Changing a nanobody's interface with a DUF6624 protein

The target is a DUF6624 domain-containing protein from Streptomycetaceae, possibly a single domain of it: MADHVDEGLRTELLARMDRDQQAREALGPAATDEEWARVNAVDADNTPWIMTVIAARGWPGRSLVGDDGATAAWLLVQHAPLEAQLTALPLLASAVAVGDAAFRDFAWLLDRIRMRQQLPQVFGSQFTRDRPSDPWQVYPMEKPEAAVDALRAAIGVDRVDTTRGILNPGT

The starting binder is a nanobody: DVQLVESGGGVVQPGGSLRLSCVASGYAISYFDMGWYRQAPGKEREKVAHIFTNGSTNYADSAKGRFTISRDESKNTVYLQMNSLRPEDTAAYYCRATFLPYDTFYWGQGTLVTVSS

The site is mostly helical. One part of the target offers the charged and polar Asp18, Gln21, Arg24 and Glu25, another the nonpolar Met17, Trp74, Leu75 and Trp108, and a third the stretch from Thr162 to Leu167. Target Asp67, Asp68 and Asp158 add further acidic groups. Residues are numbered sequentially along each chain, not by an antibody scheme.

All structures and binding outcomes here are computational estimates, and none has been measured. Each variant is compared with the parent, meaning the best design up to that point.

How does the pair Y27R in CDR1 and S56R in CDR2 alter the interaction between binder and target?

Prediction: It is greatly diminished. In the parent, binder Tyr27 lies against target Gly165 and Ile166 and hydrogen bonds to their backbone, while Ser56 only grazes target Asp67 and Asp68. The variant cannot be placed reliably on the target, so its contacts are unknown. A long, charged arginine may be a poor substitute for a flat ring, or may crowd the space around the serine, but the two effects cannot be separated. The parent is kept.

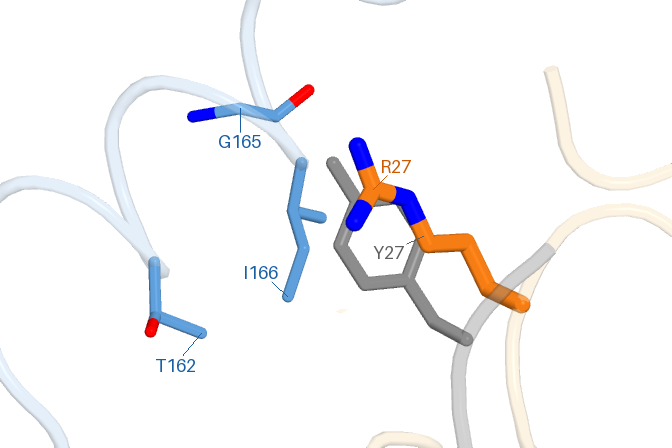
Y27R near target Thr162, Gly165 and Ile166, with the old side chain gray, the new one orange and the target's residues blue. Only one of the repeated predictions is pictured each time, with dashes for its possible hydrogen bonds; only those that persist from model to model count as bonds in the text.

Does binding survive D103Q, in CDR3, intact?

Prediction: No, it weakens. Binder Asp103 forms a salt bridge with target Arg24 and hydrogen bonds to Gln21 and His79, although it sits near the like charge of Asp20. Glutamine still rests against Arg24 and bonds to His79, but gives up the salt bridge and the bond to Gln21. The attraction to Arg24 seems to be worth more than relief from Asp20. Asp103 stays.

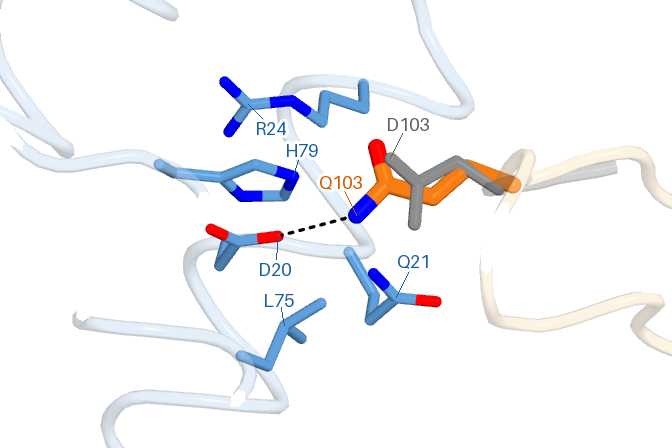
D103Q among target Asp20, Gln21, Arg24, Leu75 and His79.

Relative to the parent, would Y31D in CDR1 be expected to raise or lower binding?

Prediction: Lower it, most likely. Binder Tyr31 hydrogen bonds to target Asp158 and presses against that residue, Thr162 and Ile166. Aspartate keeps only the Ile166 contact and puts a negative charge beside Asp158, and binder Tyr27 loses its bond to the Ile166 backbone. Repulsion where there was a hydrogen bond is a plausible cause. The change is dropped.

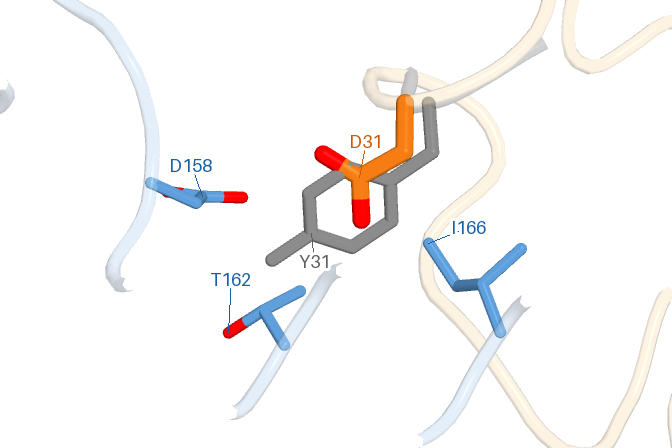
Y31D beside target Asp158, Thr162 and Ile166.

What does Y27W, in CDR1, do to the interaction?

Prediction: It leaves it essentially unaltered. Tryptophan loses the tyrosine's hydrogen bonds to the target backbone, but still covers Gly165 and Ile166 and extends to Thr162. The broader ring may make up for the lost bonds, or those bonds may contribute little. With no clear gain, Tyr27 remains.

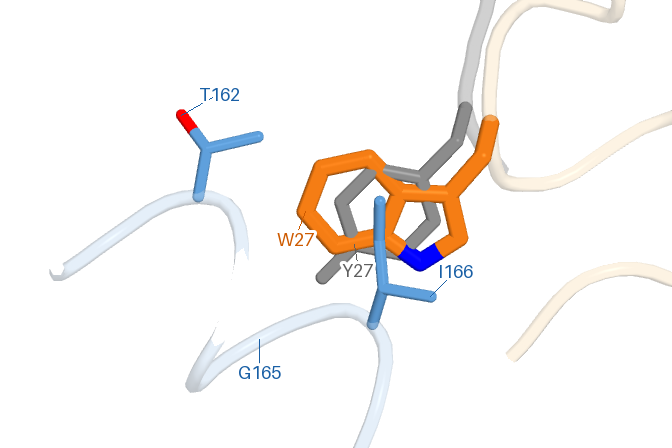
Y27W against target Thr162, Gly165 and Ile166.

Does binding hold up when CDR3 takes both L100W and P101W?

Prediction: No, it weakens severely. Binder Leu100 nestles among target Met17, Trp74 and Leu75, and Pro101 meets Trp108. The variant yields no trustworthy bound structure. Tryptophan is nonpolar enough for this patch, so excess bulk is a reasonable suspicion, though either change could be responsible. Both are discarded.

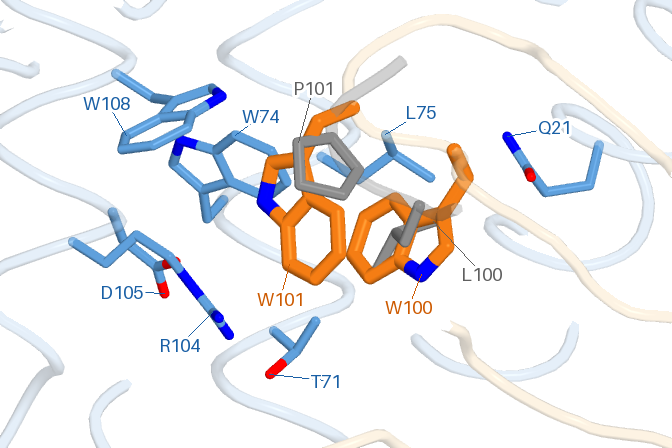
L100W and P101W amid target Gln21, Thr71, Trp74, Leu75, Arg104, Asp105 and Trp108.

Would D103L in CDR3 be expected to raise or lower binding?

Prediction: Lower it, and by a wide margin. Leucine is close to aspartate in size, but its side chain can neither pair with target Arg24 nor hydrogen bond to Gln21 or His79. No dependable complex emerges. Glutamine retained some polar bonding here and cost less, which suggests that this spot needs polar chemistry. The parent stands.

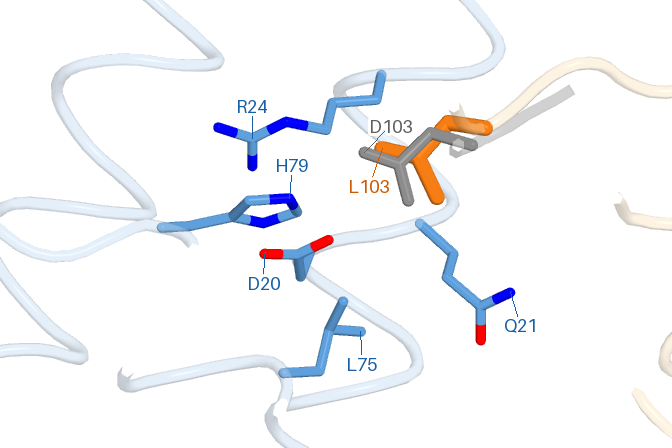
D103L among target Asp20, Gln21, Arg24, Leu75 and His79.

How does D103G, at the same position, alter the interaction?

Prediction: It is greatly diminished. Glycine removes the side chain that reaches target Arg24, Gln21 and His79, and may also loosen the loop. Again the binder's placement is too uncertain to read. Since glycine adds no bulk, the losses at this position are more readily explained by the missing carboxylate than by crowding. Asp103 is retained.

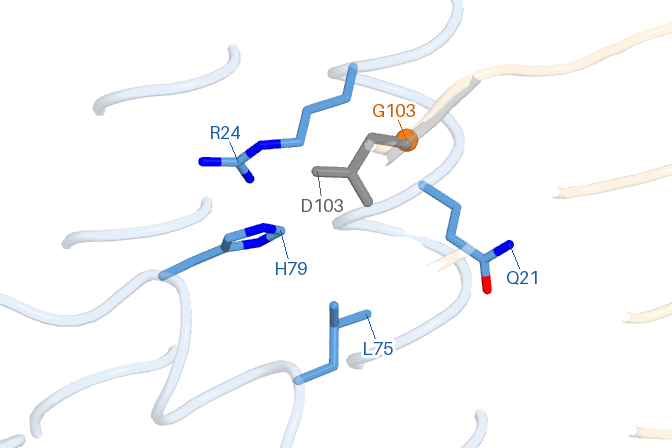
D103G near target Gln21, Arg24, Leu75 and His79.

Does binding survive T104L, in CDR3, intact?

Prediction: Yes, and it improves. Binder Thr104 hardly reaches target Leu167, whereas leucine lies against both Ile166 and Leu167. Binder Tyr102 also gains a hydrogen bond to target Trp108. Others disappear, from binder Asp103 to His79 and from binder Asp1 and Tyr106 to the target backbone. Covering these nonpolar side chains with a nonpolar partner appears to outweigh the losses. This variant becomes the parent.

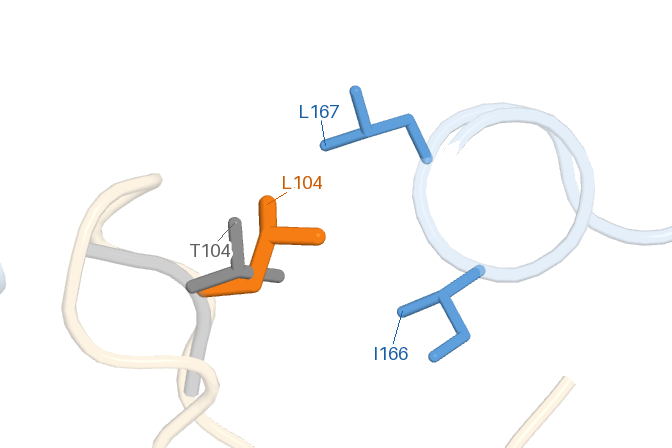
T104L next to target Ile166 and Leu167.

Relative to this parent, would Y27N in CDR1 together with D103W in CDR3 raise or lower binding?

Prediction: Lower it sharply, most likely. Asparagine at 27 only brushes target Ile166, losing the tyrosine's packing and backbone bonds. Tryptophan at 103 leans on target Arg24 and His79, but has neither the salt bridge nor the bond to Gln21. Binder Tyr31, Tyr102 and Leu104 lose contacts too. The result fits the earlier replacements of Asp103, although the share due to Y27N is unknown. Neither change is kept.

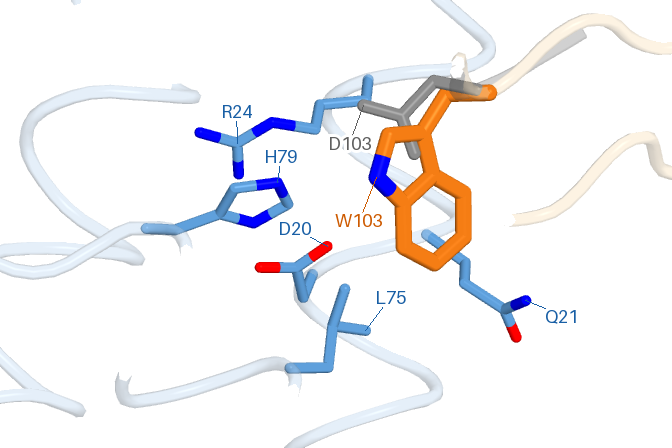
D103W among target Asp20, Gln21, Arg24, Leu75 and His79.

What effect does F32M, in CDR1, have on the interaction?

Prediction: It is diminished. Binder Phe32 sits against target Ile166, while methionine finds no lasting contact with the target. Binder Tyr31 also slips off Ile166, Phe99 leaves Leu167, and Tyr102 loses its bond to Trp108, though Asp103 regains its bond to His79. The rigid ring may support neighboring side chains in a way that flexible methionine cannot. Phe32 stays.

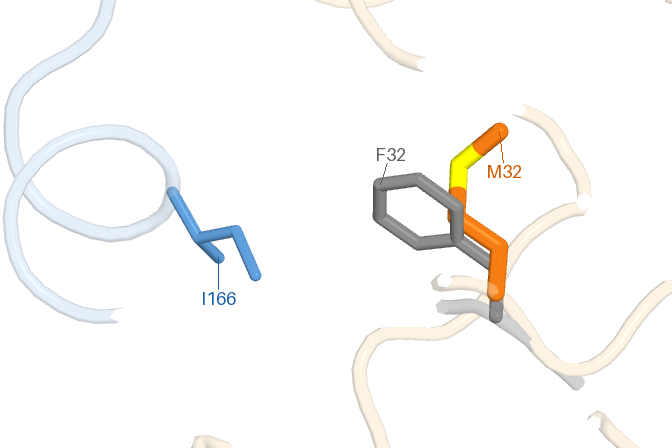
F32M beside target Ile166.

Does binding come through N54S in CDR2 and P101G in CDR3 intact?

Prediction: Yes, and it improves. Binder residue 54 is marginal before and after, with serine just skimming target Asp67. Glycine at 101 gives up proline's packing with target Trp74 and Trp108, keeping only a faint touch on Trp74. Binder Ser56 gains a hydrogen bond to Asp67. These contacts do not readily explain the gain; a more flexible CDR3 may settle better, but neither change is tested alone. Both pass into the new parent.

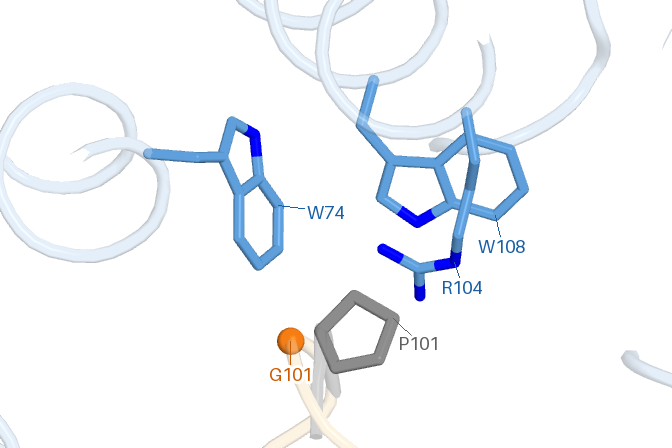
P101G near target Trp74, Arg104 and Trp108.

Would F105Y in CDR3 be expected to raise or lower binding?

Prediction: Lower it, most likely. Binder Phe105 rests on target Gln21 and Glu25. Tyrosine keeps the Glu25 contact but exchanges packing on Gln21 for a hydrogen bond. A hydroxyl must shed water to bond at an interface, so the new bond may not repay that cost and the lost packing. The parent is unchanged.

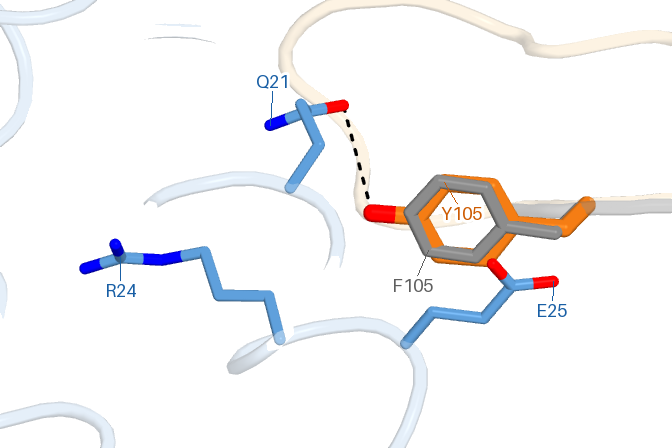
F105Y by target Gln21, Arg24 and Glu25.

How does L104Y, in CDR3, alter the interaction?

Prediction: It is diminished. Binder Leu104 covers target Ile166 and Leu167. Tyrosine leaves Ile166, lying instead on Leu167 and Pro169 and bonding to the Leu167 backbone. Some contacts appear elsewhere, but binder Trp107 loses its hold on target Glu25, and Ser56 its bond to Asp67. The larger ring may shift the binder, whereas leucine seems to fit the available space. Leu104 is kept.

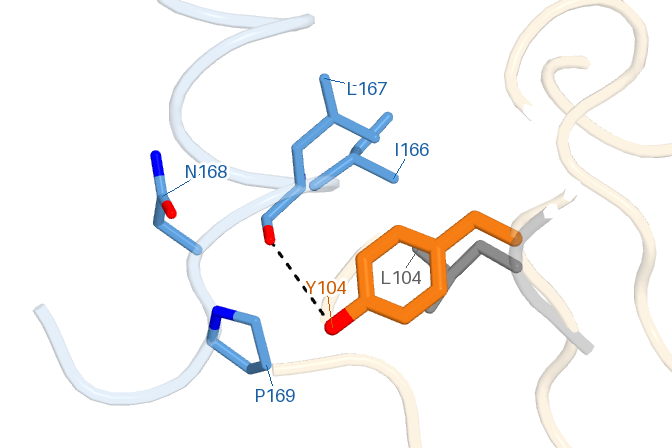
L104Y along target Ile166, Leu167, Asn168 and Pro169.

Does binding survive F99I and F105A, both in CDR3, intact?

Prediction: No, it weakens greatly. Binder Phe99 spans target Thr163, Ile166 and Leu167, of which isoleucine reaches only Ile166. Alanine at 105 is too short to keep the ring's contacts with Gln21 and Glu25. Binder Leu100, Asp103 and Leu104 also lose packing. Stripping surface from both ends of this stretch probably loosens its fit, though the loss cannot be divided between the changes. Both are rejected.

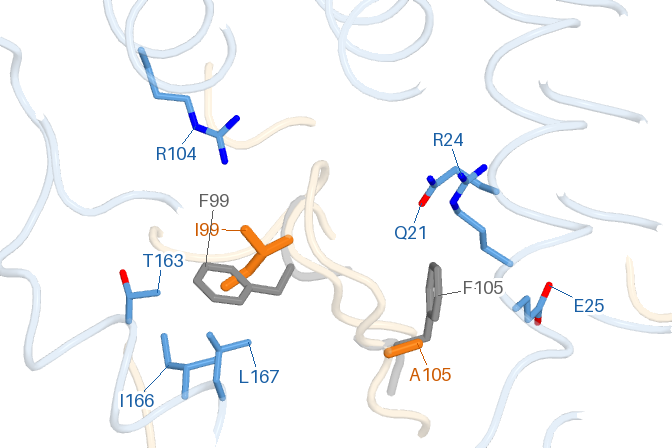
F99I and F105A with target Gln21, Arg24, Glu25, Arg104, Thr163, Ile166 and Leu167.

Relative to the parent, would N58G in CDR2 be expected to raise or lower binding?

Prediction: Raise it, most likely. Binder Asn58 makes only glancing contact with target Leu14 and Asp68, and glycine does much the same with Arg10 and Asp68. The differences lie nearby: binder His50 and Phe52 now reach Leu14, and His50 hydrogen bonds to Asp68, while Ser56 loses its bond to Asp67. Removing the side chain may let CDR2 sit closer to the target. This variant takes over as the parent.

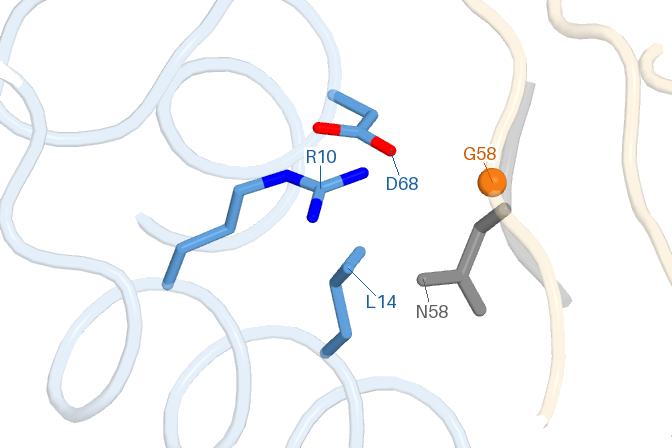
N58G near target Arg10, Leu14 and Asp68.

How does combining Y31T in CDR1 with F99Y in CDR3 alter the interaction?

Prediction: It leaves it about the same. Threonine at 31 gives up the tyrosine's bond and packing, staying only loosely near target Asp158 and Ile166. Tyrosine at 99 adds a hydrogen bond to target Thr163 and still lies on Thr163 and Ile166, but leaves Leu167. The changes may offset each other, or both may be mild. Unlike the earlier aspartate, threonine brings no charge toward Asp158, which could be why it is tolerated. The parent is retained.

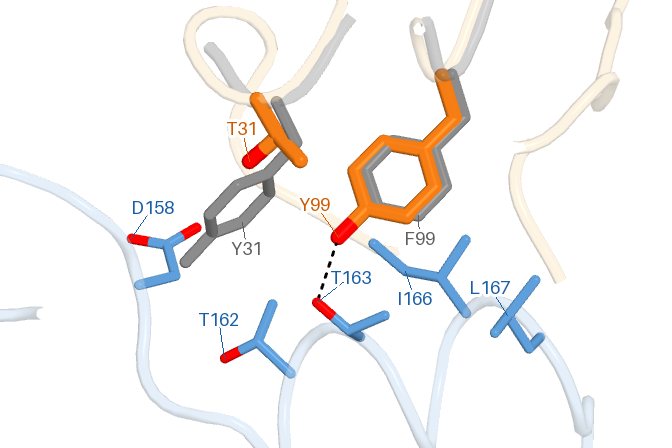
Y31T and F99Y with target Asp158, Thr162, Thr163, Ile166 and Leu167.

Does binding survive S56G, in CDR2, intact?

Prediction: Yes, with no clear gain or loss. In this parent, binder Ser56 touches target Asp67 and Asp68 and hydrogen bonds to the Asp68 backbone. Glycine keeps only a slight contact with Asp67, so the serine's interactions appear to add little overall. Ser56 stays.

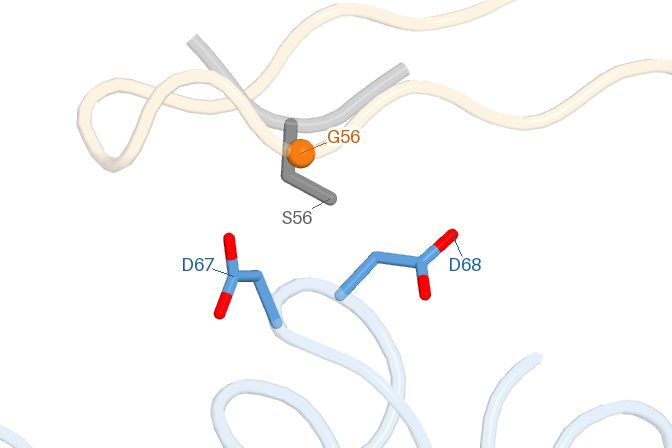
S56G beside target Asp67 and Asp68.

The best design carries N54S, P101G, N58G and T104L. It has a confidently modelled interface and is predicted to bind far better than the starting nanobody: DVQLVESGGGVVQPGGSLRLSCVASGYAISYFDMGWYRQAPGKEREKVAHIFTSGSTGYADSAKGRFTISRDESKNTVYLQMNSLRPEDTAAYYCRATFLGYDLFYWGQGTLVTVSS

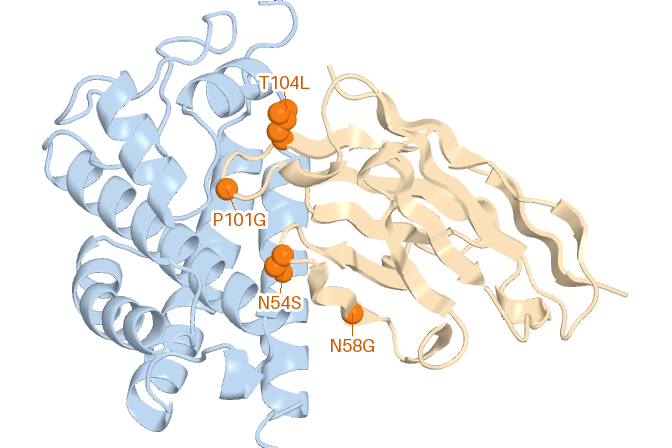
The whole final complex, with the target pale blue, the binder pale orange and the side chains that differ from the start as orange spheres.

The predictions favor a binder that pairs a well-placed negative charge with closely fitted nonpolar side chains. The charge is binder Asp103, facing target Arg24, and every replacement tried there lowers predicted binding. Around target Ile166 and Leu167, they favor leucine at binder 104 and phenylalanine at 32, with an aromatic ring, tyrosine or tryptophan, serving at 27. An aromatic at 99 also looks suitable, though it is only varied alongside other changes. Against target Gln21 and Glu25, phenylalanine at 105 is preferred to tyrosine.

In the final model, binder Leu100 and Tyr102 hold the target surface from Met17 to Trp108, while Lys47 and Arg96 pair with target Asp18 and Glu25; none of these is tested alone. Small residues are favored elsewhere: glycine at binder 58, apparently making way for His50 and Phe52, and serine at 54 with glycine at 101 as a pair.

The predictions argue against an acid at binder 31 beside target Asp158, tryptophans at both 100 and 101, arginines at both 27 and 56, and shrinking 99 and 105 together. They also caution against trading well-fitted packing for a new hydrogen bond, as tyrosine does at 104 and 105.